# Substitutions in a minibinder against a bacterial DUF4468 protein

The binder covers a run of β-strand, the adjoining loops and one face of a neighbouring helix on a bacterial DUF4468 domain-containing protein. This surface mixes hydrophobic side chains, accessible backbone groups and charged residues.

Target sequence: MTRKILPCTAVLFLFAACATPPPQGPMIDDTSFYLGRFDKVWEVTMKVLERKSLEVKDSSREKGEITTKFVNYSVGAKAHHELEKIAEKPELRLGLYTQVGYSVTIRLAAINEMSTQVKITADIEAYDTNVTKKWQPCKSKGVIERELLEKIRDSL

Starting 72-residue minibinder: QDALNKAINDILWAAREQGNAAIQLQMIEALAEEGFFDSDDDSEEQVQRRKDKAERIWRRLQRERERRRRQQ

Modelled complex:
């Protein structure tokens, strides 16, 4: 009974427990389901990565996991604008971002013999040349994930 | 077989775009319960029947989702 009905509605969600729906998590924007055997979806995923010039760093078919190398997405004066298309800027006052890059992790799991789940996580970073002079992690907007998931569908 | 899988994947993607990935899973589970995956007959008639079944399941799930939305 502790905090499911939290009075902190401005910061914490209040659950409307009167109809007893269980709390629902956020919608899954990083996931898709396909009609296709695991091996077929894996093969298609690898082809999509190649077409997008995302080089595989590590893969494990047994774990259903593919990780790509980090690639520069945008460099120079346009980097700030390009970052905003795919991510929220880091919370760093006076940060000046002149490079944007990312890597992805793709997790595949068979649902049954004829269908496969794919979950994609984009790890986006922006290089701050002003304050930290380091790459800063950025919260993904889901744009990269959705585009890859759609390209997988297109290639099935 | 490949043409059927492509058609179903287009429907699954449309479901995701109009809703979320959870409705895709519901559709896959409904297809499995109705024996969709038990046949590999590739005749044009059977392919069309399976496409029609998938469309019917999709429309049923859309109606159920809309009903729940209106109940809240």
């Amino acid at each position: 009974m502790t905090r499911k009905i939290l009075p902190c509605t401005a910061v914490l969600f209040l659950f409307a427990a009167c109809a007893t729906p269980p709390p629902q998590g956020p919608m899954i924007d990083d996931t898709s389901f396909y009609l296709g055997r695991f091996d077929k979806v894996w093969e298609v995923t690898m082809k999509v990565l190649e077409r997008k010039s995302l080089e595989v760093k590590d893969s494990s078919r047994e774990k259903g996991e593919i990780t790509t190398k980090f690639v520069n997405y945008s460099v120079g004066a346009k980097a700030h604008h390009e970052l905003e298309k795919i991510a929220e800027k880091p919370e760093l006052r006076l940060g000046l971002y002149t490079q944007v890059g990312y890597s992805v992790t793709i997790r595949l799991a068979a649902i049954n013999e004829m269908s496969t789940q794919v979950k994609i996580t984009a790890d986006i970073e922006a290089y701050d040349t002003n304050v930290t002079k380091k790459w800063q992690p950025c919260k993904s907007k889901g744009v990269i994930e959705r585009e890859l998931l759609e390209k997988i569908r297109d290639s099935l | 077989q490949d043409a059927l899988n492509k058609a179903i994947n287009d429907i699954l993607w449309a479901a995701r775009e109009q809703g979320n990935a959870a409705i895709q899973l519901q559709m896959i589970e409904a297809l499995a319960e109705e024996g969709f995956f038990d046949s590999d007959d590739d005749s044009e008639e059977q392919v069309q029947r399976r496409k029609d079944k998938a469309e019917r399941i999709w429309r049923r799930l859309q109606r159920e989702r809309e009903r729940r939305r209106r109940q809240q």

All structures and binding outcomes here are computational estimates, and none has been measured.

At the start, the binder's first helix lies along target residues D29 to L35 and reaches R146, L149, E150 and R153 on the target helix. Its second helix sits over target F33, the following loop meets target L35 and M114, and its third helix makes no steady contact. Each round is compared with the baseline, the best design so far.

## Round 1: D10E

D10E leaves predicted affinity about the same and is not kept. In the first helix, D10 forms a salt bridge with target R153, whereas the longer glutamate only grazes it. This suggests that the exact pairing contributes little.

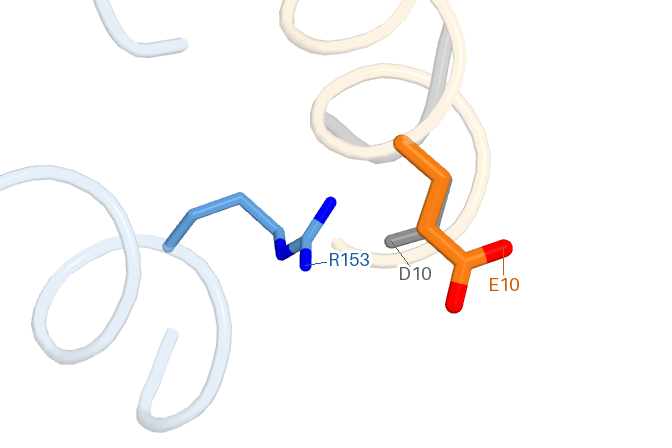
D10E beside target R153, with the old side chain in gray, the new one in orange and target residues in blue. The close-ups each come from a single predicted structure, whose polar contacts are dashed; the text counts only contacts that most of the models share.

## Round 2: I8M, D10L, R16Y and I28V

With I8M, D10L, R16Y and I28V, the modelled interaction gets much weaker, and the baseline stands. M8 still meets target L35, while L10 rests against target R153 without a salt bridge. Y16 touches more of the target than arginine does and keeps the hydrogen bond to the target's D29 backbone, but loses the one to T31. In the second helix, V28 no longer reaches target F33. Any of these changes could contribute.

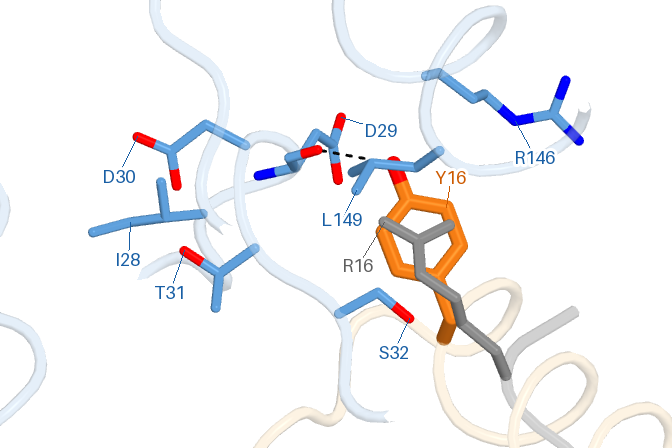
R16Y among target residues including D29, T31, S32, R146 and L149.

## Round 3: K6L, N9W, G19F and L25D

Combining K6L, N9W, G19F and L25D makes the design far less likely to bind, by the model, and the set is dropped. The variant cannot be placed reliably, so its contacts are unknown. In the baseline, N9 hydrogen-bonds to the backbone of target L35 and L25 lies against target F33, while K6 and G19 make no lasting contact. A bulky ring at the backbone bond and a charge beside an aromatic ring are both plausible liabilities.

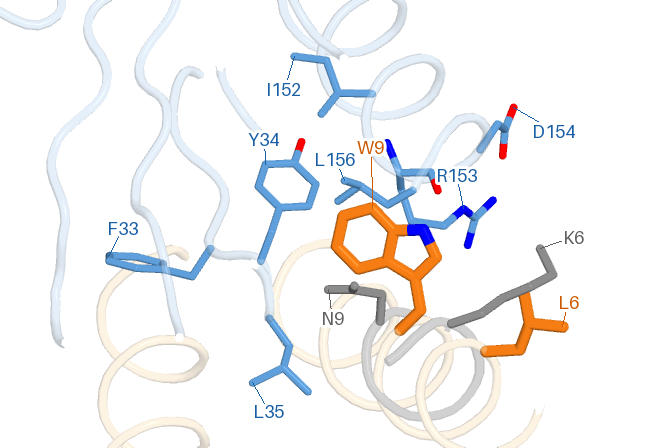
N9W and K6L laid onto the earlier design's pose, near target Y34, L35, R153 and L156.

## Round 4: A21E and L25W

Predicted affinity is lower with A21E and L25W, so neither is kept. Both sit in the second helix. E21 retains alanine's contacts with target T31 and F33, and W25 stays on target F33 while adding I111. The contacts alone do not explain the decline, though partly burying a carboxylate or fitting in a large indole may carry a cost.

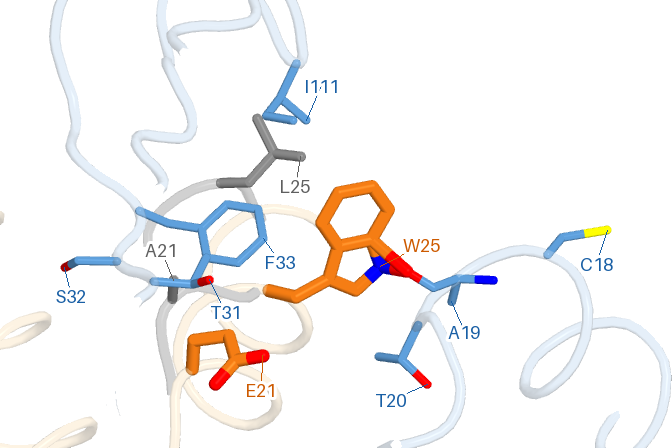
A21E and L25W with target residues including T31, F33 and I111.

## Round 5: I23L

I23L makes the modelled interaction stronger and enters the baseline. Neither side chain at this second-helix position touches the target consistently, so contacts offer no explanation. Leucine generally suits a helix better than β-branched isoleucine and may steady this part of the binder.

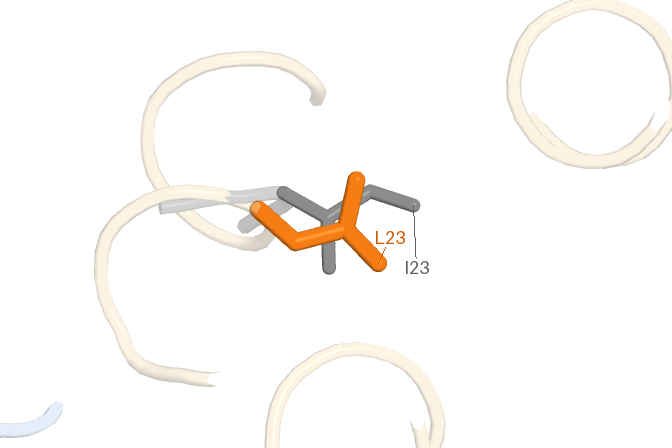
I23L with the old binder laid onto the new pose and no target residue close enough to draw.

## Round 6: I8V and N20G

Together, I8V and N20G give higher predicted affinity, and both are carried forward. V8 keeps the contact with target L35, which binder F36 now joins. In the loop between the first two helices, N20 has no steady partner, whereas G20 brushes target D29. Glycine may ease the turn, or valine may let the groups around target L35 settle closer, but the effects cannot be separated.

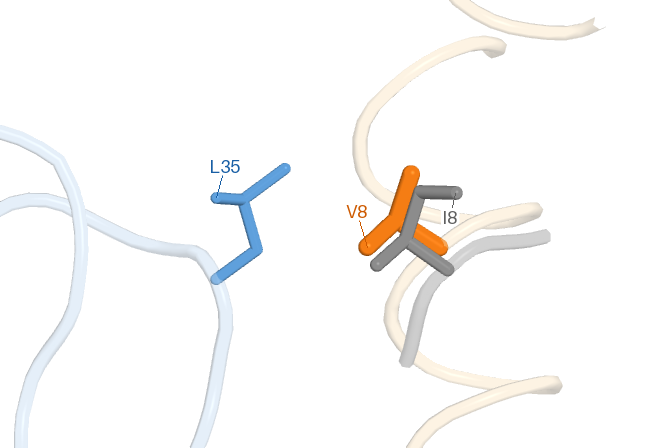
I8V next to target L35.

## Round 7: E17H and I28Y

E17H and I28Y lower predicted affinity sharply and are set aside. H17 loses glutamate's faint contact with target R146. Y28 keeps isoleucine's contact with target F33, reaches S115 and hydrogen-bonds to the target backbone at Y34 and L35. Meanwhile, binder F37 comes off target L35. The new bonds may come at the expense of the surrounding hydrophobic fit.

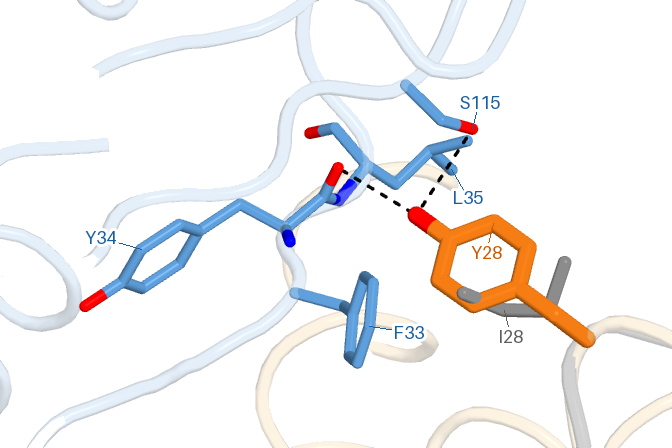
I28Y near target F33, Y34, L35 and S115, with the old binder laid onto the new pose.

## Round 8: R49A

After R49A, the design is about as likely to bind as before, by the model, and the baseline is unchanged. Neither arginine nor alanine engages the target from this third-helix position.

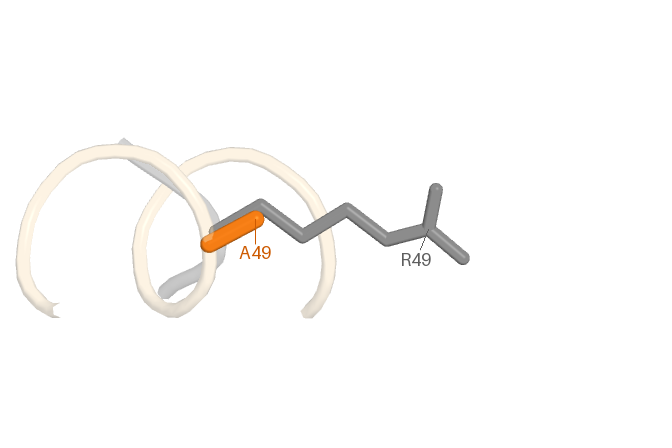
R49A, with no target residue near enough to show.

## Round 9: W13F, R16Q, F36P and F37D

W13F, R16Q, F36P and F37D greatly weaken the modelled interaction, and none is retained. F13 still lies on the target helix, as tryptophan does. Q16 keeps the bond to the target's T31 backbone and gains one to R146, but gives up arginine's salt bridge and backbone bond with target D29.

In the binder loop, F36 and F37 cover target L35, with F37 also reaching target N112 and M114. Proline and aspartate lose all of this. The pose shifts, and binder L12 leaves target Y34. Stripping the loop of its aromatic rings is a likely contributor, though it is not tested alone.

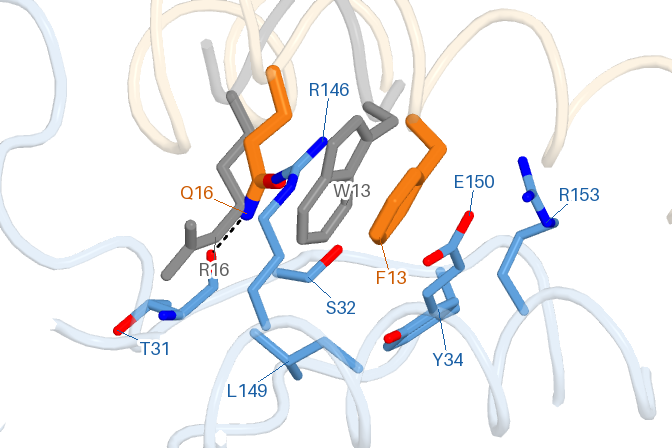
W13F and R16Q near target T31, R146, L149, E150 and R153, with the old binder laid onto the new pose.

## Round 10: V47I

V47I has no appreciable effect on predicted affinity and is not adopted. It slightly enlarges a third-helix side chain that has no steady target partner before or after.

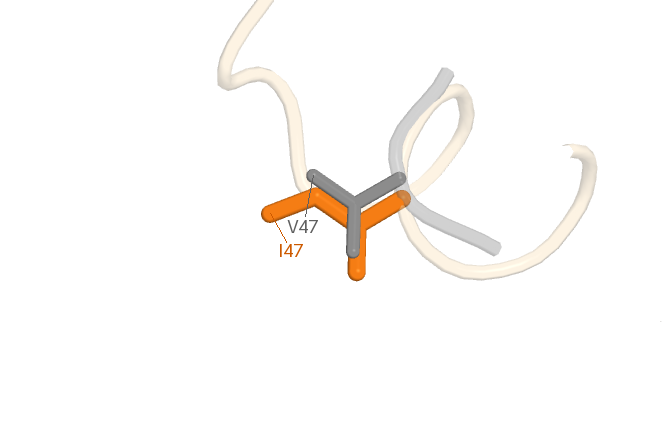
V47I, with no target residue within drawing distance.

## Round 11: R16H, M27F, K51L and R69Q

With R16H, M27F, K51L and R69Q, the modelled interaction holds about level, so the baseline stays. H16 replaces arginine's salt bridge to target D29 with a hydrogen bond and preserves the bond to the target's T31 backbone. Binder L12 gains contact with target L35, and the other substituted positions remain off the interface. In this combination, a polar side chain at position 16 seems to serve without the salt bridge.

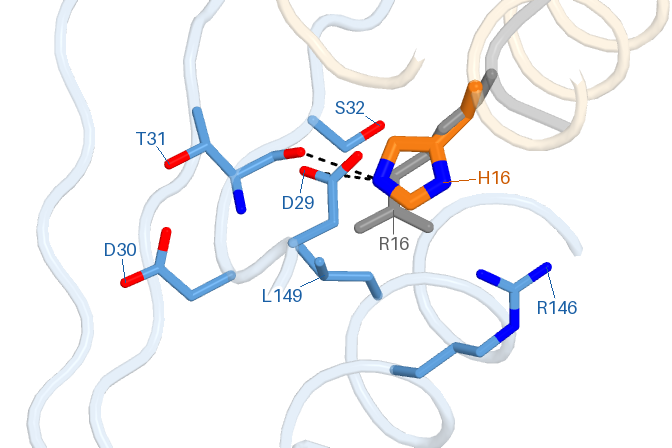
R16H among target residues including D29, T31, S32 and R146.

## Round 12: Q18L

Q18L leaves predicted affinity essentially unchanged and is not kept. Although it belongs to the first helix, this position makes no lasting target contact as either a polar or a hydrophobic residue.

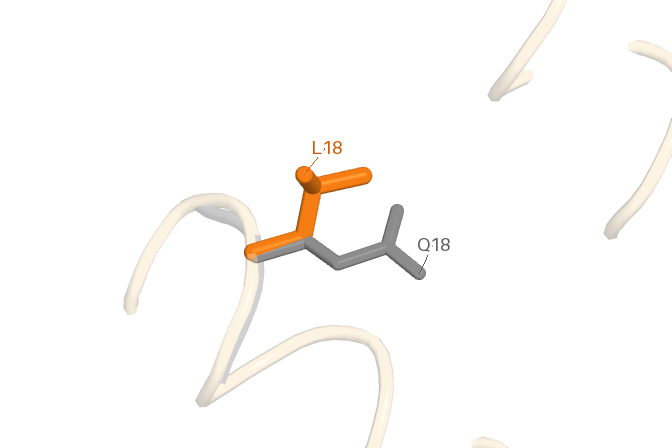
Q18L, with no target residue close enough to appear.

## Round 13: I28Y and F36Y

The pair I28Y and F36Y is much less likely to bind, by the model, and is discarded. Y36 stays against target L35, as phenylalanine does. This time Y28 leaves target F33 for I111 and hydrogen-bonds to target N112 and S115. Binder A21 also loses target F33, and binder L12 loses target Y34. As in round 7, tyrosine at position 28 gains polar bonds while hydrophobic contacts disappear elsewhere, which suggests that it is too large for the site.

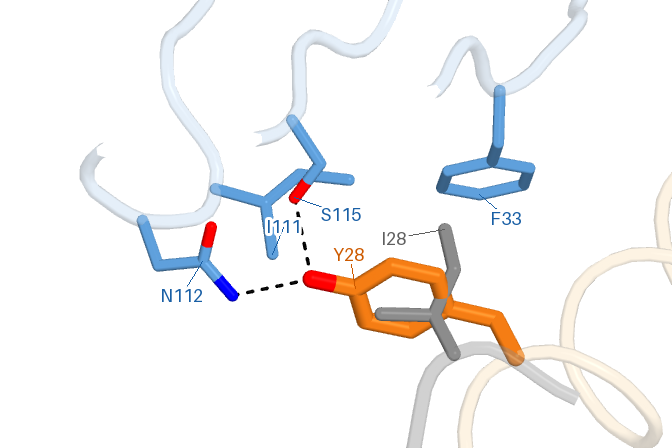
I28Y with target F33, I111, N112 and S115.

## Round 14: N9A

N9A weakens the modelled interaction, so asparagine stays. The N9 side chain rests against target L35 and hydrogen-bonds to its backbone, and alanine does neither. The salt bridge from binder D10 to target R153 also goes, along with the packing of binder L12 and Q24 against target Y34 and S32, respectively. The amide probably helps hold the first helix in register with the strand.

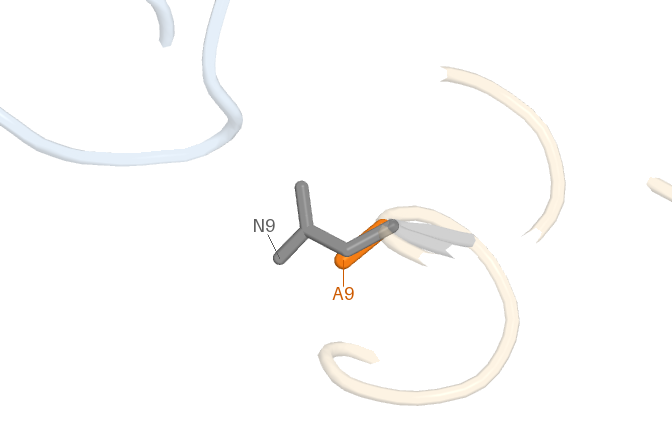
N9A with the old binder laid onto the new pose and no target residue near enough to draw.

## Round 15: E17R

E17R reverses a charge with little change in predicted affinity, and it is not carried forward. In this baseline, E17 only skims target R146, and R17 finds no steady partner. Binder R16 also ceases to sit near the like charge of target R146. The effects may offset each other, or both may be minor.

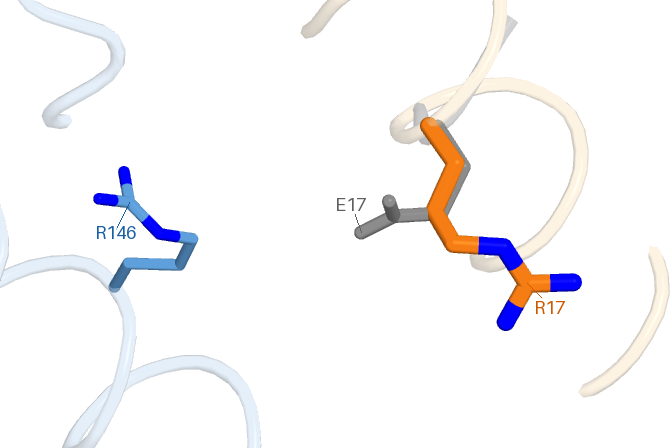
E17R near target R146.

## Round 16: N5T and I28V

N5T and I28V leave the modelled interaction about as strong as before, and the baseline holds. Where N5 rests on target L35, T5 only brushes L35 and L156. V28 trades isoleucine's firm contact with target F33 for light contact with F33, I111, N112 and S115. Valine appears tolerable here, so it is unlikely to explain the large drop in round 2 by itself.

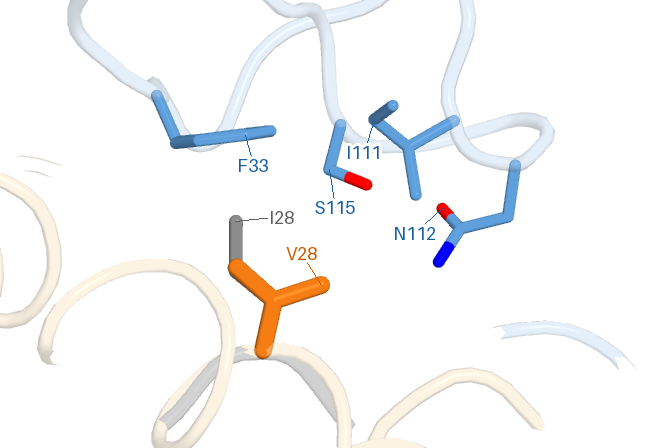
I28V near target F33, I111, N112 and S115, with the old binder laid onto the new pose.

## Round 17: I28A

With I28A alone, predicted affinity is far lower, and isoleucine is retained. Alanine loses target F33 and finds no replacement. Binder A21 also separates from target T31 and F33, and binder L12 from target Y34. Position 28 seems to need enough hydrophobic bulk to seat the helices, which valine can supply and a methyl group cannot.

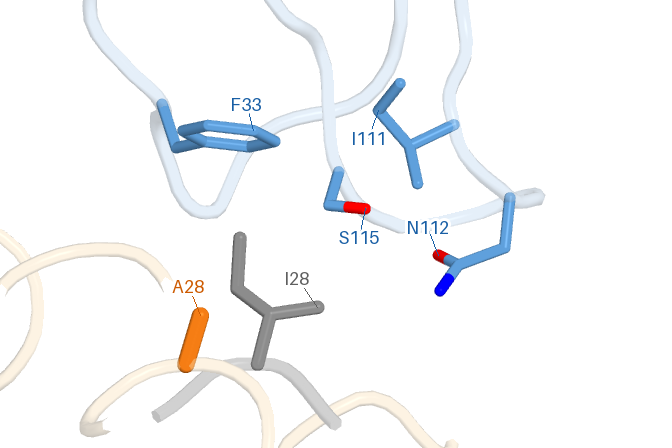
I28A beside target F33, I111, N112 and S115.

## Round 18: A15L, R49A, K53L and R65Y

A15L, R49A, K53L and R65Y make the design more likely to bind, by the model, and all join the baseline. Position 15 is in the first helix and the rest are in the third. None has a steady target contact before or after, so direct contacts do not explain the gain. R49A alone is neutral in round 8, which points to the others or to the combination, perhaps through better packing within the binder.

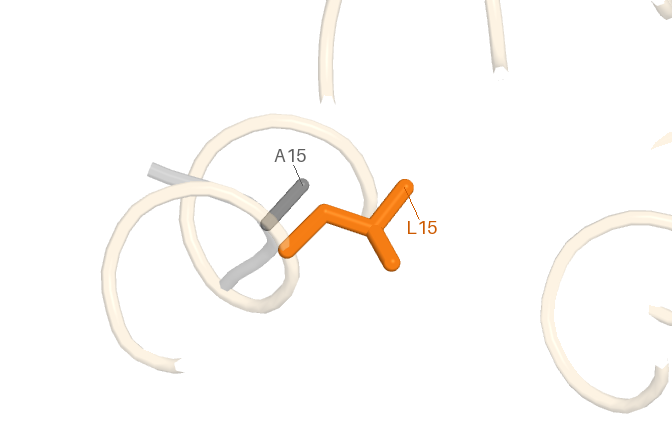
A15L with the old binder laid onto the new pose and no target residue in drawing range.

## The resulting design

The best design comes from round 18 and carries I8V, A15L, N20G, I23L, R49A, K53L and R65Y. Its predicted affinity is far higher than that of the starting design, and its interface is modelled with confidence.

Final sequence: QDALNKAVNDILWALREQGGAALQLQMIEALAEEGFFDSDDDSEEQVQARKDLAERIWRRLQREYERRRRQQ

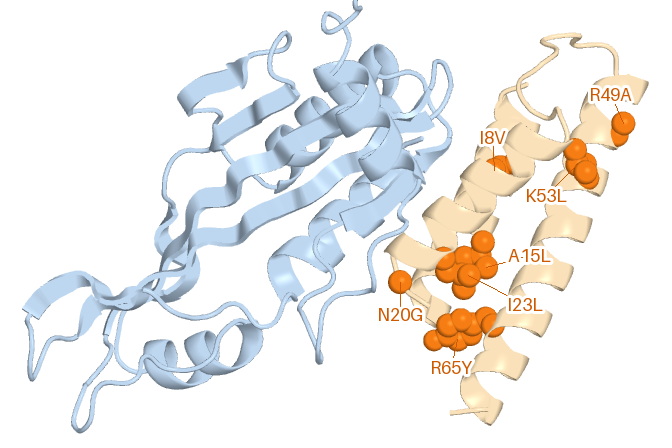
The whole final complex, with the target in pale blue, the binder in pale orange and side chains that differ from the start as orange spheres.

## What this target wants from a binder

The predictions favor hydrophobic cover over target F33 and L35. Binder A21, L25 and I28 surround the former, V8, F36 and F37 gather on the latter, and L12 meets target Y34 between them. The evidence is clearest at binder position 28, which suits a medium, branched aliphatic side chain.

They also favor polar side chains that bond to the target backbone. Asparagine at binder position 9 has direct support, and position 16 accommodates arginine or, in the combination tried, histidine. Binder Q24 bonds to target S32 and F33, and binder W13 covers the target helix, though neither is tested individually. The charge pairs at binder positions 10 and 17 appear less important.

The predictions argue against alanine at binder positions 9 and 28. With less certainty, because the substitutions come in groups, they also disfavor tyrosine at 28, acidic residues facing target F33 and removal of the loop's aromatic rings. Extra contacts alone do not ensure a stronger modelled interaction. The favored designs preserve the central contacts and vary mostly at positions that may support the binder's own fold.